# Side-chain swaps in a minibinder against an MGMT family protein

The target is an MGMT family protein from Chloroflexota.

Target sequence: MMQEEKPETIPFFKQAIEMVKCIPAGEVTTYGQISLLLSGTVRGARAVGYALAALSEEEGKVVPWWRVVNVRGRISNSNSHHGATRQRALLEDEGIEFGPDECIDLARYGWDGPEGHF

Starting binder sequence: SDDEEIERIEEELDRQGERIFQEYKEKAEATDDPEEKIRLGVEFAQAMVDIHKRDMENHDEFLTEEEMQLFLNTHFDQALSYFLELVLDVQ

Backbone model:
């Protein structure tokens, strides 16, 4: 007889990472939007950044951490622990254009959320 | 608003990190002793951990102790490696 324990609290890092995996290539979202989807508030935005920063090198190959930017559409130095230059290159390879003030146009490139949930 | 507060926090963390980096980089450039540069790198990495630890404690409602420690350990190693690559002439 097998029993699964539910509803176990899923750690925040895992929740954030699974949500980030849903972002398609060529689209971006913000740390605050991920937090809002997970917890109903943008107050977890900093924790989302820490979740992505804690990815191992191997995890960073399959989790698209580079598709998350700050609320202005900029690469966040405090959250770009895997390299801000590398993040920019990855985004540009996916067809994202940076504006004159280093801001990505979130209206143009913004992810609509899982199945357009935003 | 919450978005404006988060942006302010991120900008402040960026400024603190930049100030710490420049302070330690200047100290490391002032010596030719590789052992002293390494000691400075450890101090730099600890200082970077300290500002992020303080920020994480303000957001502990979302993170477990294990998650916090995972980031802090990862960040120490990343900060130290980054610093030493810049201040040591690696061959």
């Amino acid at each position: 007889m097998m029993q699964e324990e539910k509803p176990e609290t899923i750690p925040f890092f895992k929740q954030a990472i699974e949500m980030v995996k849903c972002i398609p290539a060529g689209e971006v979202t913000t740390y605050g939007q991920i937090s809002l989807l997970l917890s109903g508030t943008v107050r977890g935005a900093r924790a989302v950044g820490y979740a992505l920063a804690a990815l191992s090198e191997e995890e960073g190959k399959v989790v698209p951490w580079w598709r998350v930017v700050n609320v202005r559409g900029r690469i966040s130095n405090s959250n770009s622990h895997h390299g801000a230059t590398r993040q920019r290159a990855l985004l540009e390879d996916e067809g994202i254009e940076f504006g004159p003030d280093e801001c990505i146009d979130l209206a143009r490139y913004g992810w609509d959320g899982p199945e357009g949930h935003f | 608003s919450d978005d404006e507060e988060i942006e302010r926090i991120e900008e402040e963390l960026d400024r603190q990190g930049e100030r710490i980096f420049q302070e330690y980089k200047e100290k490391a450039e002032a010596t030719d002793d590789p052992e002293e540069k390494i000691r400075l790198g450890v101090e730099f990495a600890q200082a970077m951990v300290d500002i992020h630890k303080r920020d994480m404690e303000n957001h502990d409602e979302f993170l477990t102790e294990e998650e916090m420690q995972l980031f802090l350990n990862t960040h120490f190693d990343q900060a130290l490696s980054y610093f030493l690559e810049l201040v040591l002439d690696v061959q």

Every structure and binding outcome described here is a computational prediction, not a measurement.

## Round 1: L63E + F71I

The L63E + F71I change is predicted to hurt binding severely. In the starting binder, loop residue Leu63 rests against target Phe12, Phe13 and Ala47, while Phe71 in helix 3 meets target Tyr50, Ala53 and His81. The variant cannot be placed reliably on the target. A charge in a hydrophobic patch and the loss of an aromatic ring are both plausible causes.

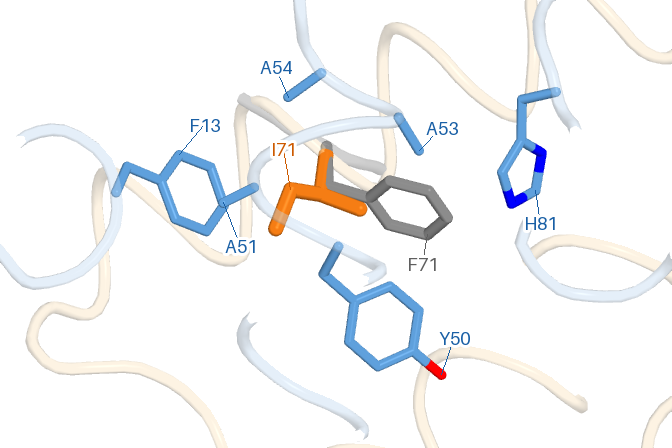
F71I, overlaid on the earlier design's pose near target Tyr50, Ala53 and His81, with the old side chain gray, the new one orange and target residues blue. These views use one predicted model apiece and draw its polar contacts as dashes; only those that persist from model to model count as bonds in the text.

## Round 2: R19A

Set against the best design so far, R19A is judged equivalent in predicted binding. Neither arginine nor alanine at this helix 1 position keeps a stable contact with the target, which likely explains the indifference. The swap is not kept.

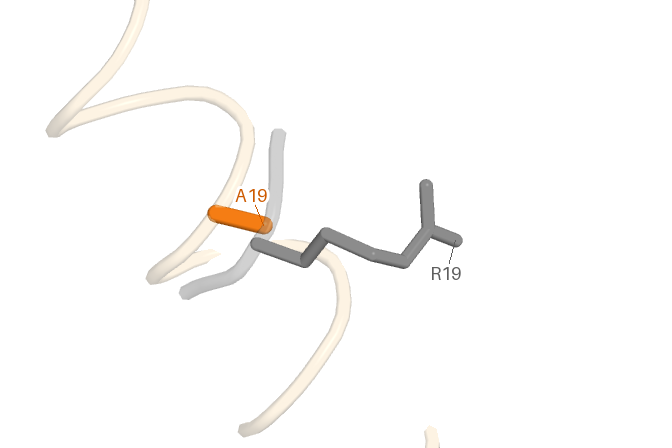
R19A, with no target residue near enough to be drawn.

## Round 3: L63V

The L63V variant underperforms the best design so far in modelled binding. Of leucine's partners, valine retains only target Phe13. Binder Glu67 also stops packing against target Phe12, and binder Leu70 leaves target Phe13. Valine is hydrophobic too, but appears too short to fill this patch.

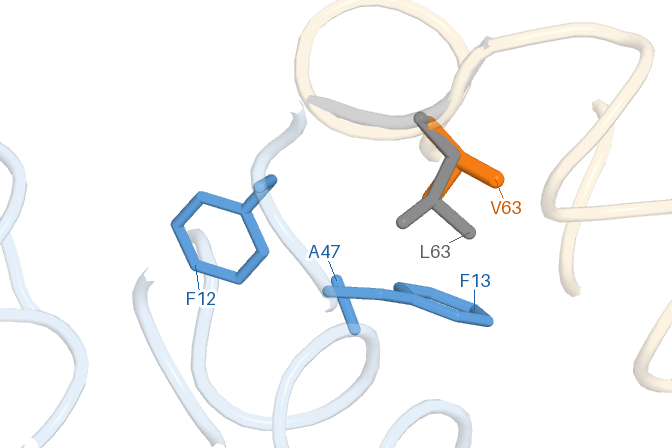
L63V beside target Phe12, Phe13 and Ala47.

## Round 4: H52L

Given H52L, the binder is expected to bind less well. Binder His52, in helix 2, packs against target Tyr50 and hydrogen-bonds to it. Leucine preserves the packing but can hydrogen-bond only through the backbone, suggesting that a polar or aromatic side chain suits this site better.

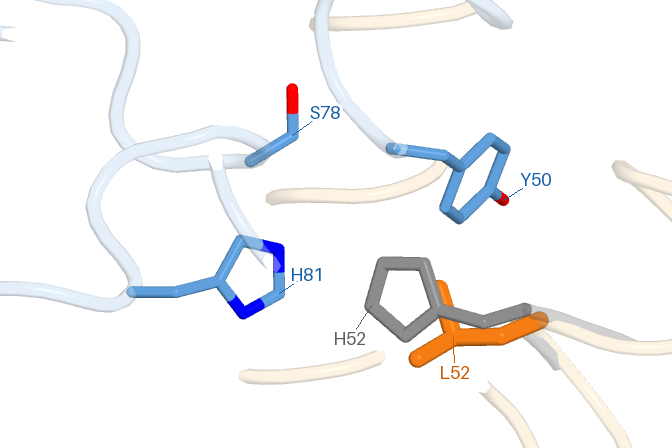
H52L near target Tyr50, Ser78 and His81.

## Round 5: L13Y

At first pass, L13Y seems to hurt predicted binding. Binder Leu13, in helix 1, only grazes target Arg46, Tyr50 and Ser78, and tyrosine adds no firm contact. Nearby, binder Glu10 loses its packing and salt bridge with target Arg46, perhaps because the larger ring crowds it.

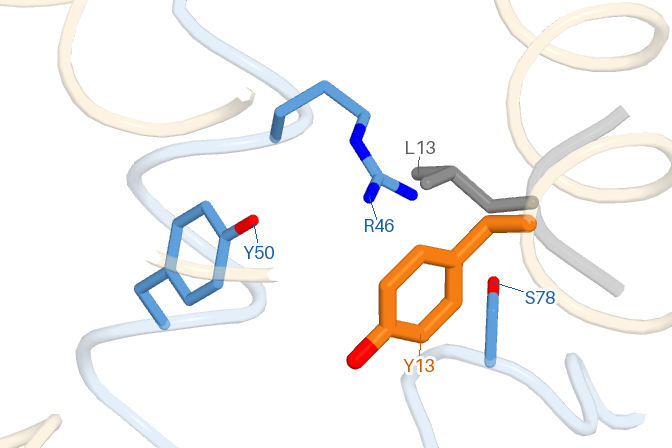
L13Y near target Arg46, Tyr50 and Ser78.

## Round 6: E7L

Predicted binding improves with E7L. Binder Glu7, in helix 1, packs against target Val71 and Arg72 and forms a salt bridge with the latter. Leucine gives up that bridge but extends the packing to target Asn70. Binder Glu10 leaves target Arg46 and hydrogen-bonds to Asn70.

A nonpolar side chain probably suits the valine and the aliphatic stem of the arginine. The Arg46 bridge also disappears in round 5, so its loss alone does not seem decisive. E7L is carried forward.

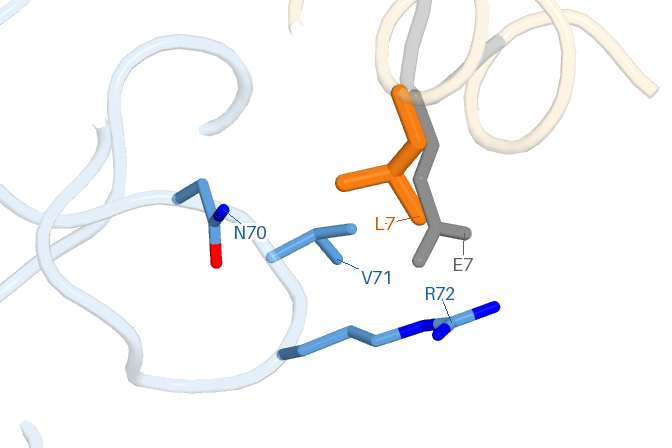
E7L against target Asn70, Val71 and Arg72.

## Round 7: F71L

The F71L change is predicted to hurt binding. Leucine in helix 3 keeps target Tyr50 but no longer reaches Ala53 or His81. Binder His75 gains packing with target Tyr50, while binder Glu67 loses packing with target Pro11 and Phe12. The flat phenyl ring apparently covers this surface better.

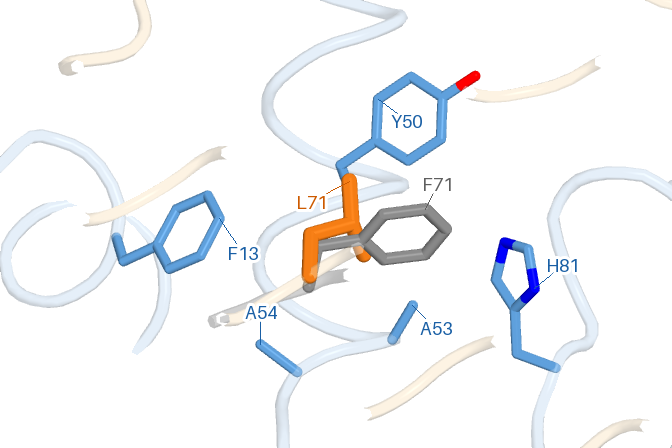
F71L near target Tyr50, Ala53 and His81.

## Round 8: E10K + D14S

Compared with the best design so far, E10K + D14S is judged far worse in predicted binding. In helix 1, binder Glu10 hydrogen-bonds to target Asn70 and Asn79, and binder Asp14 to target Ser78. Lysine only brushes target Ser76, serine holds no lasting contact, and the binder shifts position. This polar loop seems to favor the carboxylates as hydrogen-bond acceptors, though the two swaps cannot be separated.

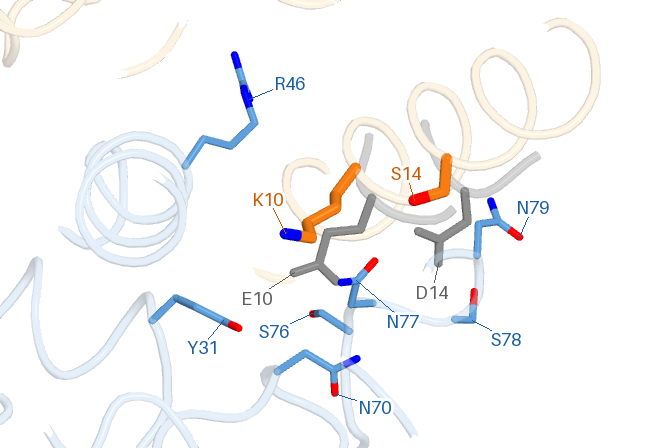
E10K + D14S near target Asn70, Ser76, Asn77, Ser78 and Asn79.

## Round 9: F71H

The F71H variant falls far short of the best design so far in modelled binding. Like leucine, histidine retains only target Tyr50. Its larger penalty suggests that a polar ring is poorly suited to this mostly hydrophobic surface.

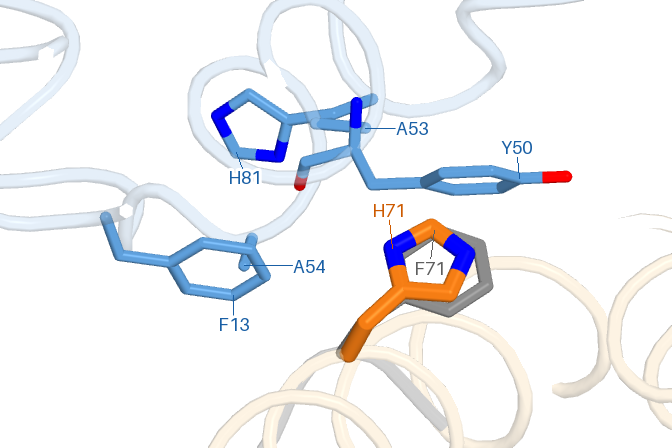
F71H near target Tyr50, Ala53 and His81.

## Round 10: L63R + F71L

With L63R + F71L, the binder is expected to bind much less well. Arginine in the loop keeps only target Phe13, while binder Leu71 meets target Tyr50, Ala53 and Ala54. Binder Glu61 and Phe62 both lose target Arg43. The drop exceeds that of F71L alone, suggesting an added cost for a charge at binder position 63.

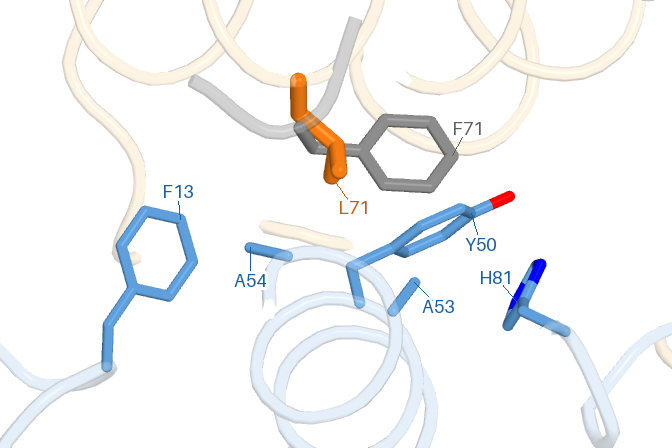
The F71L swap of this pair near target Tyr50, Ala53 and Ala54.

## Round 11: F62M

On a first reading, F62M appears to weaken modelled binding. Binder Phe62, at the end of helix 2, lies against target Phe12, Thr41, Arg43 and Gly44. Methionine picks up target Ser39 but loses Thr41 and Arg43, and binder Glu61 loses its salt bridge to target Arg43. A broad, rigid ring likely fits better than a flexible chain.

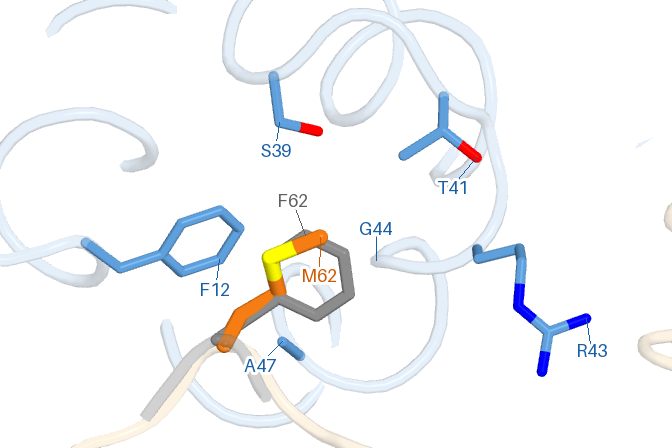
F62M among target Phe12, Ser39, Thr41, Arg43 and Gly44.

## Round 12: H52Y

Predicted binding holds with H52Y. Tyrosine lacks histidine's hydrogen bond to target Tyr50, but still packs against Tyr50 and His81 and adds Ser78. Binder Glu61 again loses its bridge to target Arg43. The wider aromatic contact may offset these losses, which could explain why tyrosine is tolerated where leucine is not. The binder keeps His52.

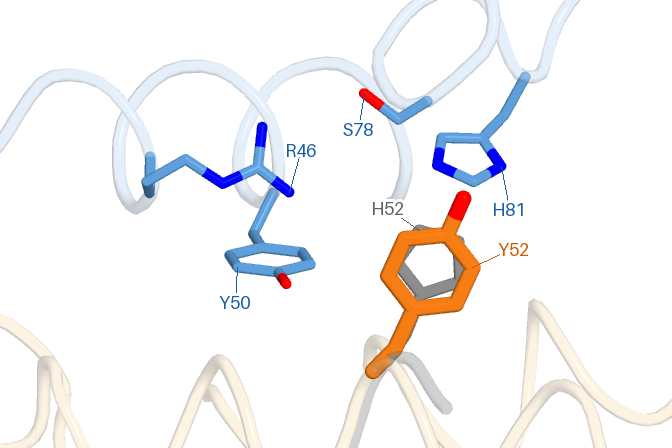
H52Y beside target Tyr50, Ser78 and His81.

## Round 13: F71W

The F71W change seems to hurt binding in the prediction. Tryptophan retains target Tyr50 and Ala53 and exchanges His81 for Ala54, while binder Glu10 and His52 gain contacts. The contacts do not clearly explain the decline, although phenylalanine may simply be the better size.

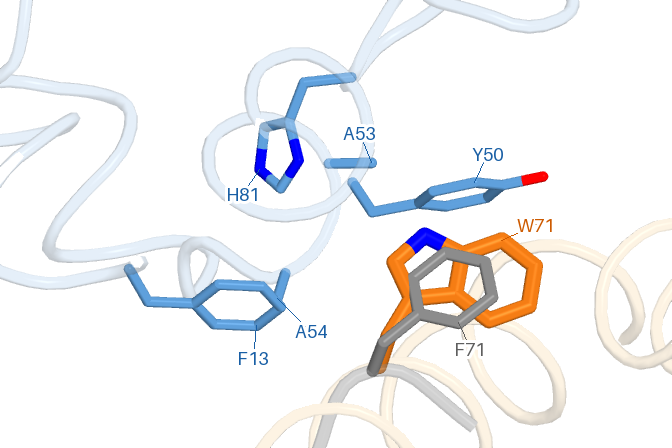
F71W near target Tyr50, Ala53, Ala54 and His81.

## Round 14: D2S + L7Y

Weighed against the best design so far, D2S + L7Y is judged worse in predicted binding. At the start of helix 1, serine nearly loses the contact that binder Asp2 makes with target Val42. Tyrosine keeps leucine's partners, target Asn70, Val71 and Arg72, but binder Glu10 returns from target Asn70 to Arg46. Either swap could be responsible.

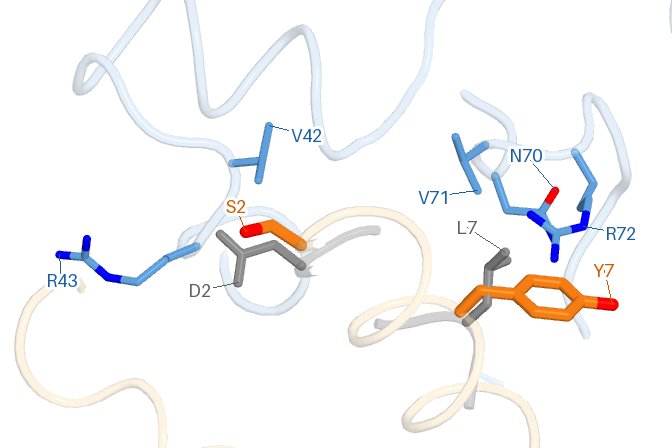
D2S + L7Y near target Val42, Asn70, Val71 and Arg72.

## Round 15: M48D + Q78D

The M48D + Q78D variant outperforms the best design so far in modelled binding. Binder Met48, in helix 2, has no stable target contact, and Gln78, in helix 3, has only marginal ones. The new Asp48 hydrogen-bonds to target His81. The new Asp78 packs against target Ser80, His81 and His82, and hydrogen-bonds to the backbone of both histidines and the side chain of His82.

Binder His52 and His75 gain hydrogen bonds to this loop's backbone, and binder Glu11 bridges to target Arg72, although some earlier contacts with the loop lapse. Short carboxylates plausibly suit its backbone amides and histidines. Neither swap is tested alone, and both are carried forward.

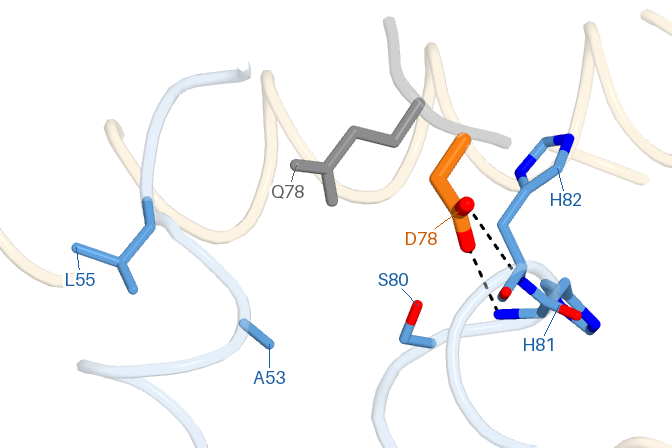
The Q78D swap of this pair beside target Ser80, His81 and His82.

## Round 16: G17K + L70Y

Given G17K + L70Y, the binder is expected to bind far more weakly. Position 17, in helix 1, has no persistent target contact as glycine or lysine. Binder Leu70, in helix 3, spans target Phe13 and Ala54, whereas tyrosine keeps only Ala54. Hydrogen bonds from binder Asp48 to target His81 and from binder His52 to target Ser78 also vanish, suggesting a wider disturbance.

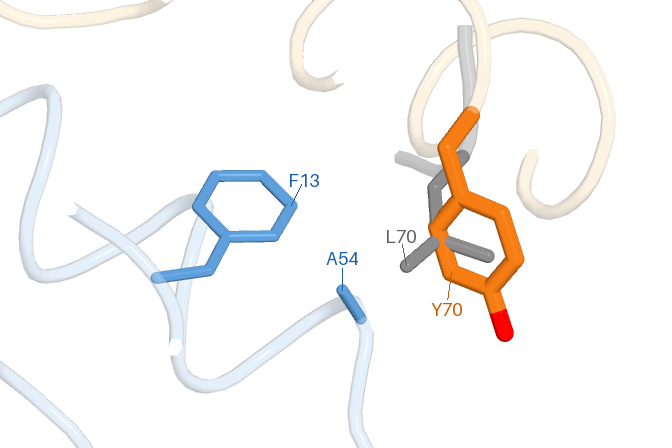
The L70Y swap of this pair near target Phe13 and Ala54.

## Round 17: G17K + D77G

At first look, G17K + D77G seems to lower predicted binding. Binder Lys17 now touches target Ser78, while position 77, in helix 3, makes no stable contact before or after. Despite some new packing elsewhere, binder His59, Leu70 and His75 lose contacts with target Arg46, Ala54 and Asn79, respectively. Glycine may loosen the helix, but its effect is not isolated.

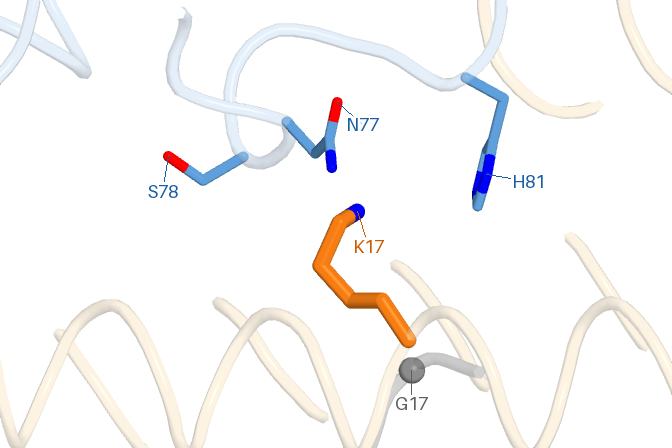
The G17K swap of this pair near target Asn77, Ser78 and His81.

## Round 18: L70Y

Predicted binding worsens sharply with L70Y. Tyrosine again loses target Phe13, the same hydrogen bonds from binder Asp48 and His52 break, and binder Thr74 leaves target Ala54. This swap alone is therefore enough for a drop like that in round 16, probably because the bulky ring keeps helix 3 from seating properly.

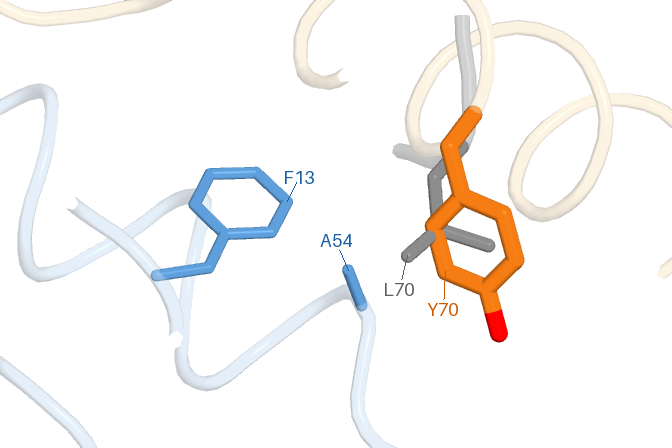
L70Y near target Phe13 and Ala54.

## Round 19: L13I + H59N

The L13I + H59N change is predicted to hurt binding badly. Isoleucine in helix 1 packs against target Ser78, which leucine only grazes, and asparagine in helix 2 keeps histidine's contact with target Arg46. These local changes do not explain the drop. Elsewhere, binder Asp48, His52 and Thr74 lose the same contacts as in round 18.

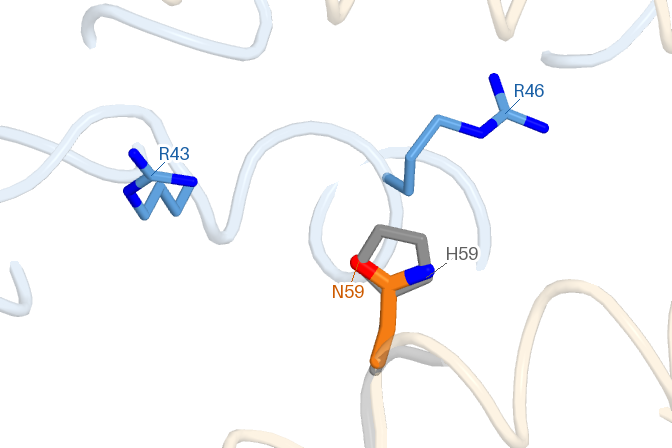
The H59N swap of this pair near target Arg43 and Arg46.

## The best design

The best design overall carries E7L + M48D + Q78D. Its predicted binding is far better than that of the starting binder, and its interface is modelled with confidence.

Final binder sequence: SDDEEILRIEEELDRQGERIFQEYKEKAEATDDPEEKIRLGVEFAQADVDIHKRDMENHDEFLTEEEMQLFLNTHFDDALSYFLELVLDVQ

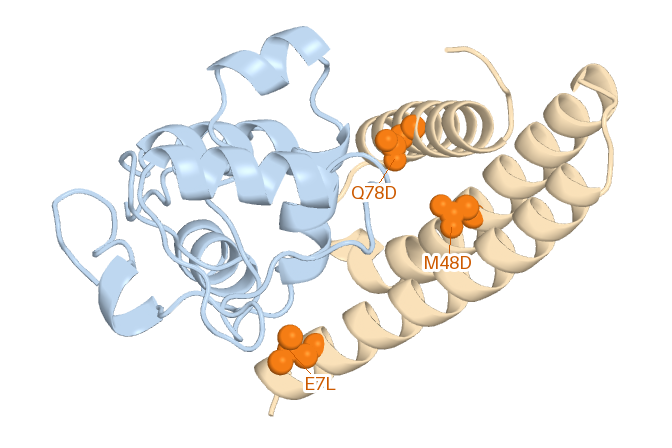
The whole final complex, with the target pale blue, the binder pale orange and side chains that differ from the start as orange spheres.

## What the target wants from a binder

On the target surface formed by Phe12, Phe13, Ala47, Tyr50, Ala53 and Ala54, the predictions favor closely fitted hydrophobic side chains: binder Phe62, Leu63, Leu70 and Phe71. They also favor binder Leu7 against target Val71 and Arg72, and histidine or tyrosine at binder position 52.

Along the target loop from Ser76 to His82, they favor carboxylates, with binder Glu10 + Asp14 and Asp48 + Asp78 each supported as a pair. Binder Asp55 and Glu67 add modelled polar contacts with target Arg46 and Tyr50 and with the backbone of target Phe12 and Phe13, but neither is varied.

The predictions disfavor shortening or charging binder position 63, placing tyrosine at 13 or 70, and replacing Phe62 with methionine or Phe71 with leucine, histidine or tryptophan. They also favor leaving binder Leu13 and His59 in place, since changing them together is costly.